The binder covers a patch of a peptidase from a Gammaproteobacteria bacterium where helices, a short stretch of strand and nearby loops present a mix of aromatic, aliphatic and charged side chains. All structures and binding changes described here come from computation, with no laboratory measurement.

Target sequence: MQINGPSRQAVRWNLICRVSMLAAYLSMTPLAGAETGSCSNPNLTVSVPSSELRQEVCTAAELALEFLAGLGIQAKYPVRIVVVEQPLHNLTYSAYGCYDSRSDLVTVMSQQIIHKTSPSPKMFYQPLDQTQYRGIIAHEVAHALIQQNSKVLPLPLGTAAQEYLATVTQLSIMPPAIRDYVIGTADVGPWESGDIITGDYMAMAPARFAVKSYLHFRQLPDPAKFVDKLLRSKWYYVNVD

Starting 70-residue minibinder: MTKKLAKQISKRTTVYLWFDEDLKSWVLQKETRDSKGNIYYSDKIEITEKNAKDIKREDKEDPKNVKEVN

Computed backbone of the complex, before any changes:
């Protein structure tokens, strides 16, 4: 007999990113290289090892902010981003970036460290290049903005709603030719009426989850109404009407 | 014995896909182990055969961190 835990337990295990990342221990070396800087956008605060990387992170984060602002998901206070030069620790799975709602912090690995610690990293049927790296940043920034706009506090926002919006953001900021390749390679249609969107599907087929979400979003007659539904989601799943 | 497609997404978390003969449906379910070794299961989420086929196609195309469980 399998005894299923309550839905709150399933939501907790689907998305965990802890504040106890090793970035604080990097500051124990007396190097003056890493600086907190700003982007031109006052809604972004970034801590990165170099001005070149800061510009890259700012560009990606600004694309996400702009896309989400067009959906009514505005930054209400600055999004804080830290780039780290060592692998992230996760309780549930390996990741190149995470957003921790308790510390309200986006943490991403530098592209250099990802390639140093992962042989031939891939995302969306492609090598992890600058385009996909920007996608990682945009994905985590989307989680931060979704949290700032959650309508279910003090309850956690549902993981499926978060991943739907984060992956739609990720594909929306992707250059069109690359997005078309990803969509064509996935070879799936949108979420359909009666479907149940879950993080379990995303775990099994992340690229197809993202493509189905993007195609579904693009077909919505009233995207703002669906976005409002997602911002009110307190379950680990979303029913498609 | 039910054949399940399994994907371990972390040291403590595995997601399963199988056709559940009692439900007459494809299902997704997550298994989580805590630090003490206790095992927790999510609800079974019924999905369409179309969606199950797409997941099985993903496994064939990029079979990383996926196990077939009997």
């Amino acid at each position: 007999m399998q005894i299923n835990g309550p839905s709150r337990q399933a939501v907790r295990w689907n998305l965990i990113c802890r504040v106890s990342m090793l970035a604080a221990y990097l500051s124990m070396t007396p190097l003056a290289g890493a600086e907190t800087g700003s982007c031109s956008n006052p809604n972004l605060t970034v801590s990165v090892p170099s001005s070149e990387l800061r510009q890259e992170v700012c560009t990606a984060a600004e694309l996400a902010l702009e896309f989400l602002a067009g959906l009514g998901i505005q930054a209400k206070y600055p999004v804080r981003i830290v780039v780290v030069e060592q692998p992230l620790h996760n309780l549930t799975y390996s990741a190149y970036g995470c957003y921790d709602s308790r510390s309200d912090l986006v943490t991403v690995m530098s592209q250099q460290i990802i390639h140093k610690t992962s042989p031939s990293p891939k995302m969306f049927y492609q090598p992890l290049d600058q385009t996909q790296y920007r996608g990682i940043i945009a994905h985590e920034v989307a989680h931060a903005l979704i949290q700032q706009n959650s309508k279910v506090l003090p309850l956690p926002l549902g993981t499926a709603a978060q991943e739907y919006l984060a992956t739609v953001t990720q594909l929306s900021i992707m250059p069109p030719a690359i997005r078309d390749y990803v969509i064509g390679t996935a070879d799936v249609g949108p979420w359909e009426s009666g479907d149940i969107i879950t993080g379990d599907y995303m775990a099994m087929a992340p690229a197809r989850f993202a493509v189905k979400s993007y195609l579904h979003f693009r077909q919505l007659p009233d995207p703002a109404k669906f976005v409002d539904k997602l911002l009110r989601s307190k379950w680990y799943y979303v029913n498609v009407d | 014995m039910t054949k399940k497609l399994a994907k371990q997404i972390s040291k403590r978390t595995t997601v399963y896909l199988w056709f559940d003969e009692d439900l007459k449906s494809w299902v997704l379910q997550k298994e989580t182990r805590d630090s003490k070794g206790n095992i927790y299961y999510s609800d079974k989420i019924e999905i369409t055969e179309k969606n199950a086929k797409d997941i099985k196609r993903e496994d064939k195309e990029d079979p990383k961190n996926v196990k077939e469980v009997n």

At the outset, the binder's strands lie against target Asp200, Tyr201, Ala203 and Met204, while its helix faces target Asp187, Glu192, Arg208 and Lys212. Each step makes substitutions in the parent, the best design so far, and is compared with it.

## Step 1: Lys11 and Leu28

With Lys11 to Glu in a loop and Leu28 to Phe in the third strand, predicted affinity rises. Lys11 only grazes target Thr92, and Glu11 has no lasting contact. Phe28 keeps the leucine's packing against target Asp200 and Tyr201 and also reaches Met204. The binder shifts, bringing its Leu17, Asn65 and Val66 to that methionine too. Better burial of this hydrophobic side chain is a plausible cause, though the substitutions are not separated. Both carry forward.

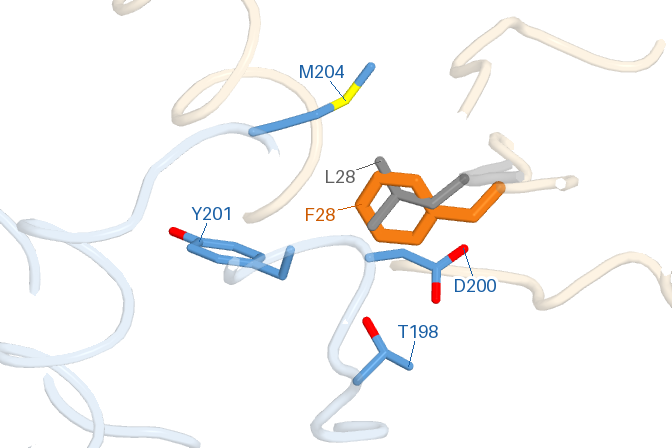
Leu28 to Phe beside target Asp200, Tyr201 and Met204, with the old side chain gray, the new one orange and target residues blue. Throughout, dashed lines are the polar contacts of just the one model drawn; only those that persist from model to model count as bonds in the text.

## Step 2: Arg33 and Asp62

Arg33 to Lys in the third strand and Asp62 to Asn in a loop improve predicted binding. Neither position steadily touches the target, before or after. As the binder shifts, its Arg57 recovers a hydrogen bond to the backbone of target Ala186, but other contacts lapse, so the cause is unclear. This becomes the parent.

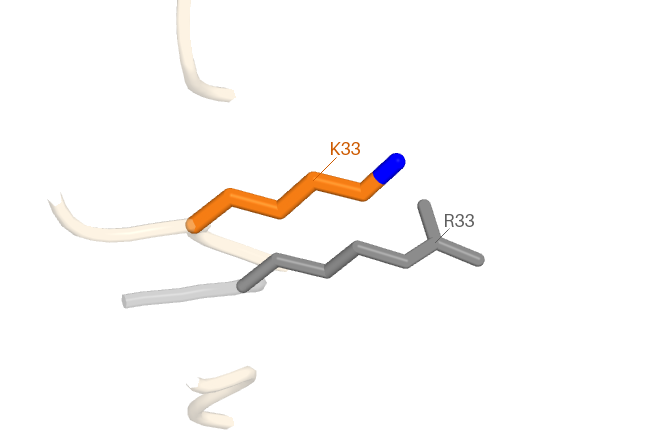
Arg33 to Lys, with no target residue near enough to draw.

## Step 3: Phe28 and Ile55

Phe28 to Tyr, with Ile55 to Val in the helix, is expected to give a weaker binder. Both still pack against target Tyr201 and Met204, but the binder moves and its Ile45 leaves target Ile196. The added hydroxyl or the shorter valine may fit this largely nonpolar spot less well. The parent stays.

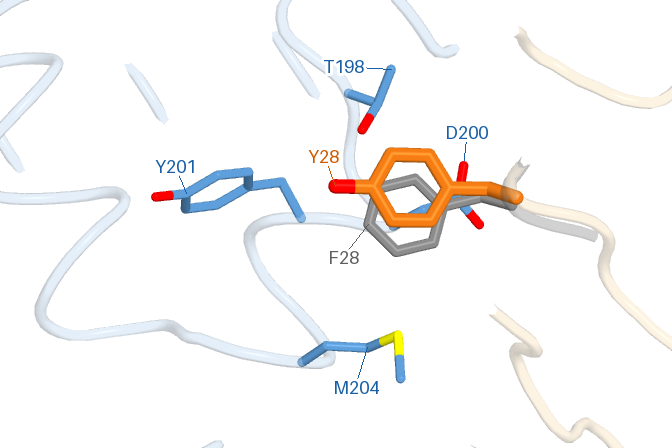
Phe28 to Tyr near target Asp200, Tyr201 and Met204.

## Step 4: Ser35

Ser35 to Glu leaves predicted binding unchanged. This loop position has no regular partner on the target in either form, so the added charge probably meets only solvent. It is not kept.

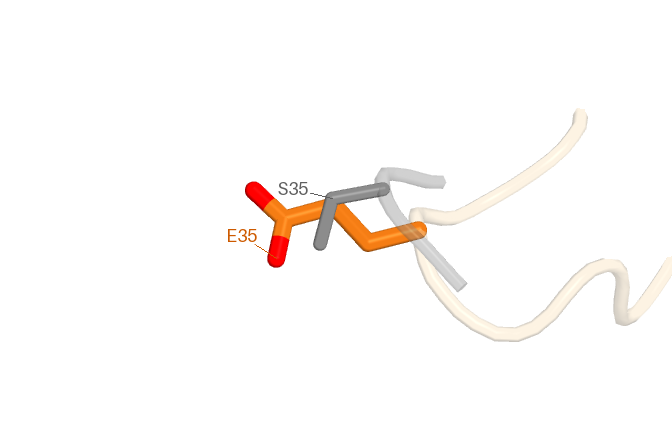
Ser35 to Glu, too far from the target for any of its residues to appear.

## Step 5: Glu31

Glu31 to Gly, in the third strand, makes no appreciable difference to predicted affinity. Neither residue engages the target. Glycine generally destabilizes strands, but no cost shows here. The parent keeps Glu31.

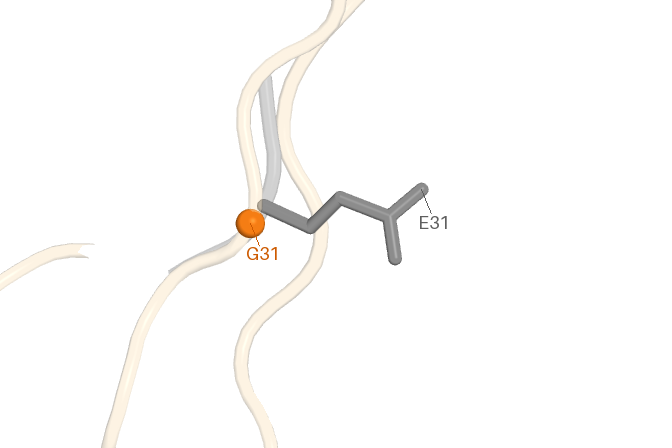
Glu31 to Gly, with no target residue in drawing range.

## Step 6: Phe28 and Ser42

Predicted binding holds level with Phe28 to Leu and the loop substitution Ser42 to Gly. Leu28 and binder Leu17 lose target Met204, while Gly42 brushes target Gln9, where the serine had no partner. New contacts, including a hydrogen bond from binder Asp43 to target Tyr236, may compensate. Neither substitution is adopted.

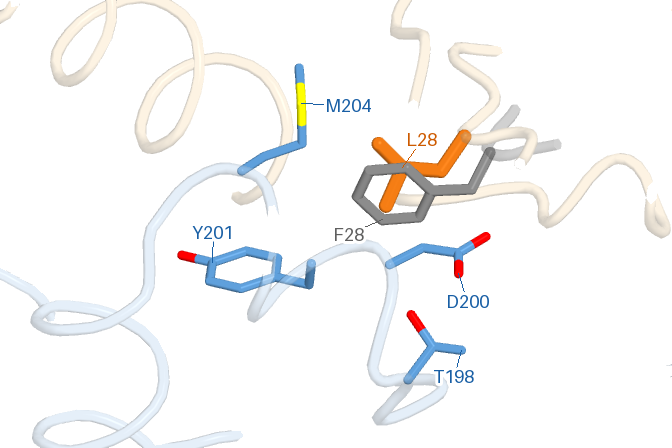
Phe28 to Leu facing target Asp200, Tyr201 and Met204.

## Step 7: Phe28 and Ile45

Combining Phe28 to His with Ile45 to Phe, in a loop, brings a predicted loss. The smaller, more polar histidine keeps target Asp200 but gives up Tyr201 and Met204. Phe45 stays on target Tyr236 and trades Ile196 for Tyr237 as the binder shifts. Lost hydrophobic packing at either site could be responsible, and both substitutions are dropped.

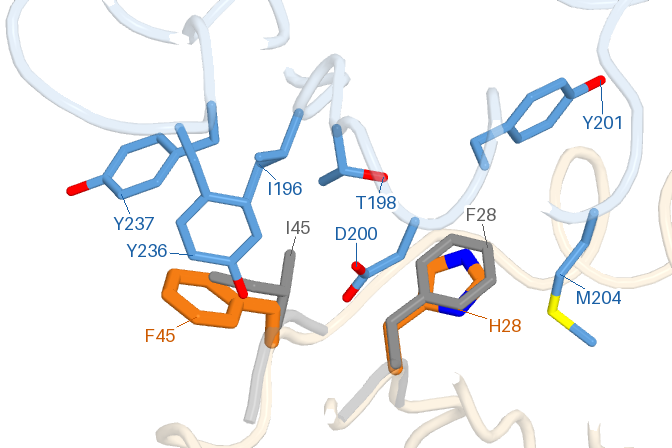
Phe28 to His and Ile45 to Phe among target Ile196, Asp200, Tyr201, Met204, Tyr236 and Tyr237.

## Step 8: Asp43 and Glu58

Predicted affinity falls with Asp43 to Gly in a loop and Glu58 to Ser in the helix. Position 43 merely swaps a glancing contact with target Tyr236 for one with target Arg8. Glu58 packs against target Ala205 and forms a salt bridge with Arg208, whereas Ser58, in a shifted binder, offers that arginine only a backbone hydrogen bond. The missing charge pair is the likelier cause. The parent stands.

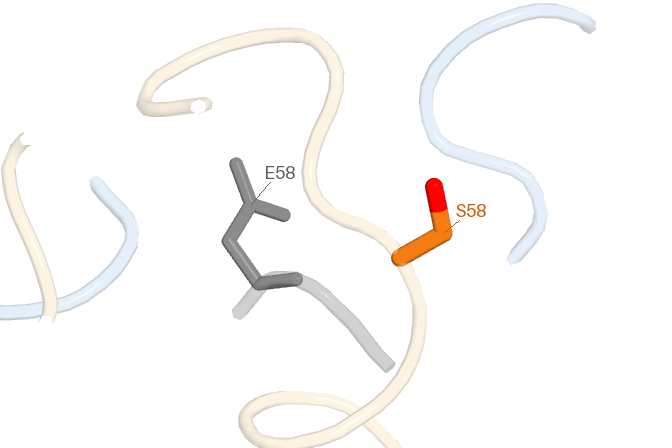
Glu58 to Ser, with the old binder overlaid on the new pose and no target residue close enough to show.

## Step 9: Ile55

Ile55 to Leu is neutral for predicted binding. Leucine packs against target Tyr201 and Met204 as isoleucine does, suggesting that this helix position accepts either branching pattern at the same size. Ile55 remains.

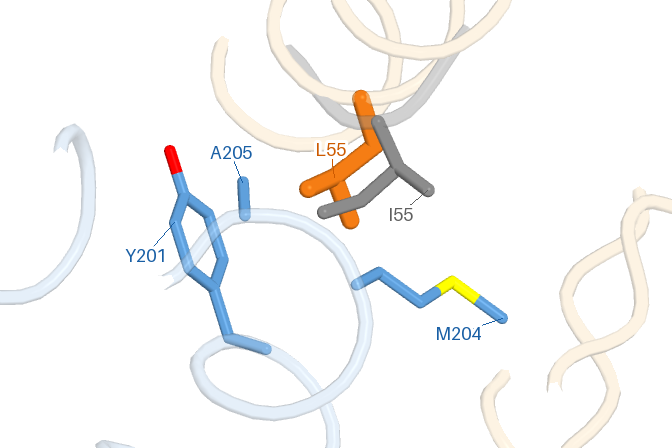
Ile55 to Leu next to target Tyr201, Met204 and Ala205.

## Step 10: Ile39 and Arg57

Ile39 to Ser in the fourth strand and Arg57 to Ile in the helix cause a large predicted loss. Position 39 stays off the interface. Arg57 forms a salt bridge with target Asp187 and hydrogen bonds to the backbone of Ala186 and Asp187, and isoleucine can do none of this. The binder shifts, and its Asp54 leaves target Tyr201. Losing these polar links may explain the drop, though Ser39 could also disturb the fold. Both are discarded.

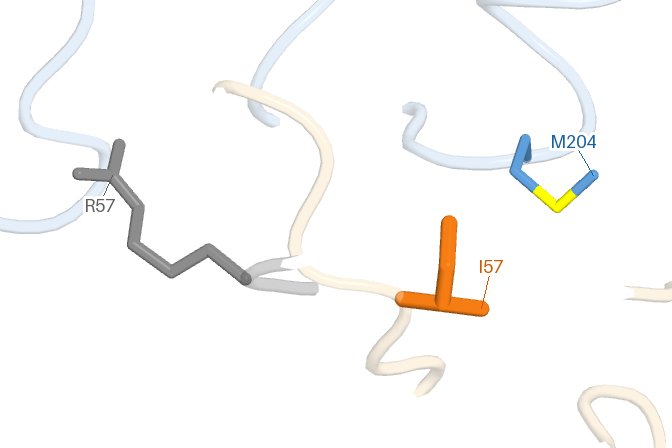
Arg57 to Ile, with the old binder overlaid on the new pose and target Met204 drawn.

## Step 11: Leu5 and Phe28

Pairing Leu5 to Met in the first strand with Phe28 to Leu reduces predicted binding. Met5 packs against target Met204, which Leu5 only skims, but Leu28 and binder Leu17 again lose it. The salt bridge from binder Lys30 to target Asp200 also goes, as does the hydrogen bond from binder Asp54 to target Tyr201. Since Leu28 is tolerated in step 6, it cannot simply take the blame. The parent is retained.

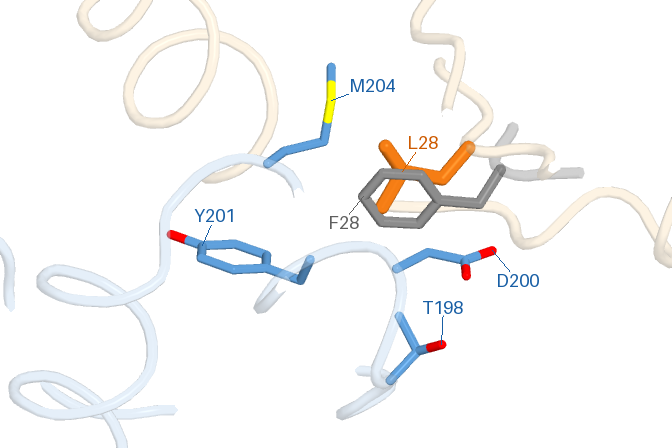
Phe28 to Leu alongside target Asp200, Tyr201 and Met204.

## Step 12: Leu5 and Asp54

With Leu5 to Ala and, in the helix, Asp54 to Asn, the design is expected to be a much weaker binder. Ala5, like leucine, only skims target Met204. Asn54 keeps the hydrogen bond to target Tyr201 but packs against Val188 instead and, being neutral, loses the salt bridge to Lys212. That charge probably matters, although Ala5 may also weaken the binder's own packing. Neither is kept.

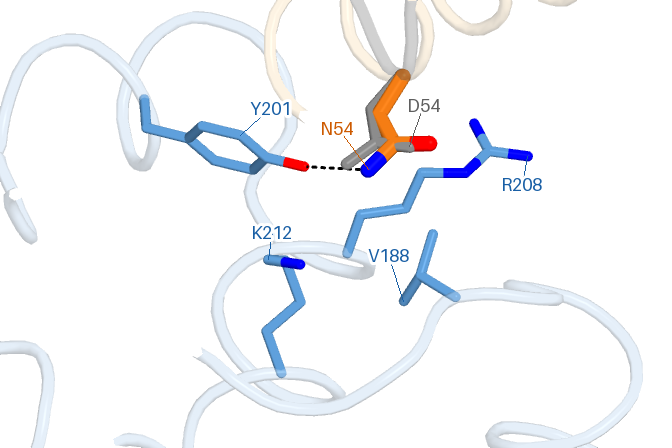
Asp54 to Asn amid target Val188, Tyr201, Arg208 and Lys212.

## Step 13: Glu58

Glu58 to Asn lowers predicted affinity. The shorter, neutral side chain leaves target Ala205 and scarcely reaches Arg208. As the binder shifts, its Glu61 also loses a salt bridge to that arginine, and its Asp54 leaves target Tyr201. Made alone, this substitution supports the reading of step 8 that a long acidic side chain suits the position. Glu58 stays.

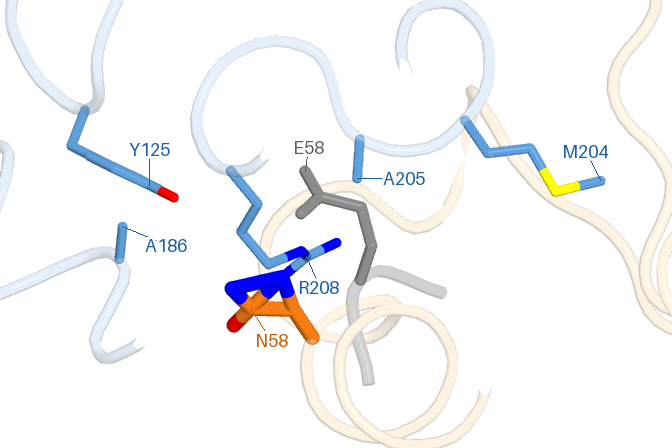
Glu58 to Asn near target Met204, Ala205 and Arg208.

## Step 14: Glu11 and Arg57

Glu11 to Tyr with Arg57 to Gln has essentially no effect on predicted binding. Tyr11 gains a faint touch on target Tyr93. Gln57 loses the arginine's bonds to target Ala186 and Asp187, but packs against Arg208 without the repulsion of like charges. Those bonds therefore look dispensable, so their loss alone is unlikely to explain step 10. The parent is unchanged.

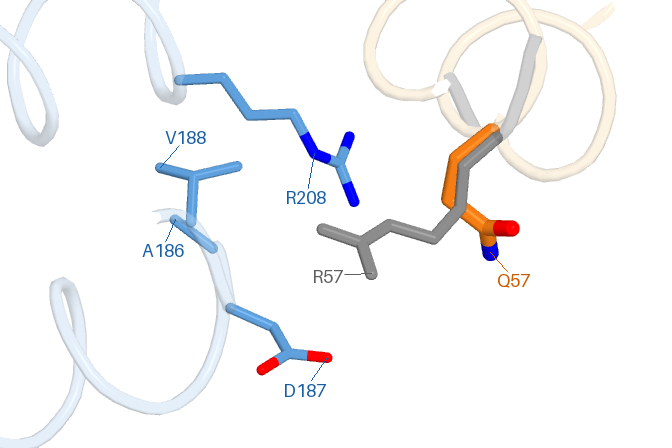
Arg57 to Gln by target Ala186, Asp187, Val188 and Arg208.

## Step 15: Ile9 and Val66

Ile9 to Trp in the first strand and Val66 to Ile in the fifth yield neither a predicted gain nor a loss. Ile9 lightly touches target Trp13, Tyr93 and Ala203, while Trp9 settles on Ala203 alone. Ile66 meets target Met204 as valine does. The binder shifts without apparent benefit from the extra bulk, and the pair is set aside.

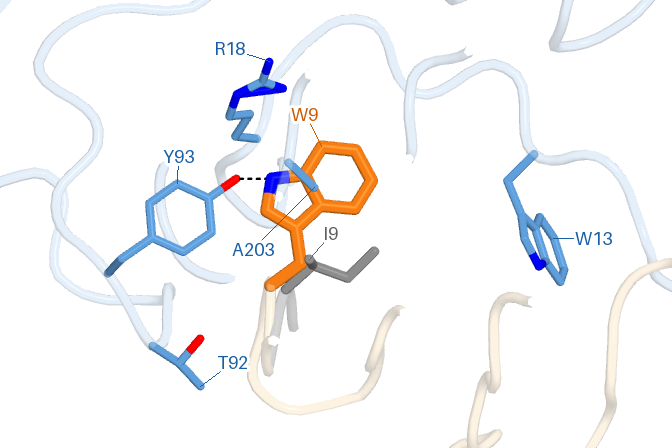
Ile9 to Trp near target Trp13, Tyr93 and Ala203.

## Step 16: Glu11

Predicted affinity stays about the same with Glu11 to His. Histidine rests against target Leu91, where glutamate has no partner, but this peripheral contact seems to add little. Glu11 is retained.

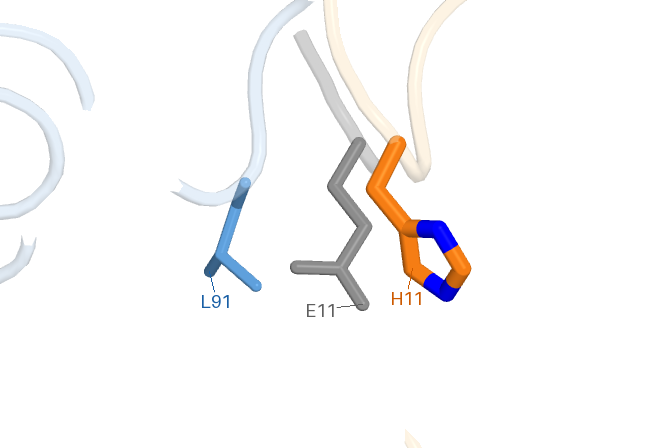
Glu11 to His beside target Leu91.

## Step 17: Val66

Val66 to Met is expected to make a stronger binder. Both residues pack against target Met204, but the longer, flexible methionine may mold to it better than the branched valine or isoleucine. Binder Gln8 also gains packing against target Tyr93, and binder Asn51 against target Tyr201. The substitution is carried forward.

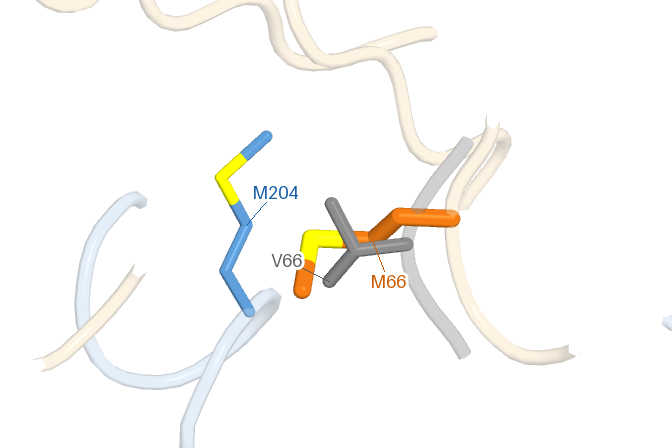
Val66 to Met against target Met204.

## The resulting design

The best design overall comes from step 17 and carries Lys11 to Glu, Leu28 to Phe, Arg33 to Lys, Asp62 to Asn and Val66 to Met. Its predicted binding is far better than that of the starting design, and its interface is modelled with confidence.

Final sequence: MTKKLAKQISERTTVYLWFDEDLKSWVFQKETKDSKGNIYYSDKIEITEKNAKDIKREDKENPKNMKEVN

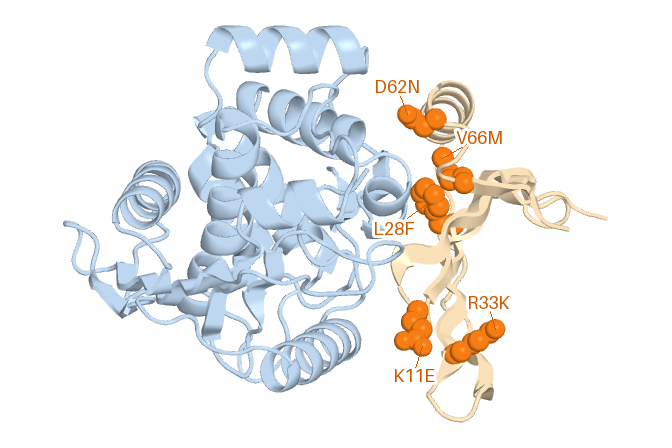
The whole final complex, with the target pale blue, the binder pale orange and side chains that differ from the start as orange spheres.

## What the target wants

The predictions favor a hydrophobic cover over target Met204 and Tyr201. Binder Val15, Leu17, Phe28, Ile55 and Met66 surround the methionine, with Phe28 and Ile55 also meeting the tyrosine, and Ile45 reaches target Ile196, Tyr236 and Tyr237. Leucine serves equally at position 55, and methionine at 66 is the only gain traced to a single substitution.

Around this core, the predictions favor acids on the binder's helix: Glu58 and Glu61 for target Arg208, and Asp54 for target Lys212. Position 57 appears to accept a long polar side chain, charged or neutral. Binder positions 11, 31 and 35 show little preference among the residues tried.

The clearest thing to avoid is a short, neutral side chain at 58. Asn54, Ile57, Tyr or His at 28, Val55 and Phe45 also merit caution, though each accompanies a predicted loss only in combination with another substitution.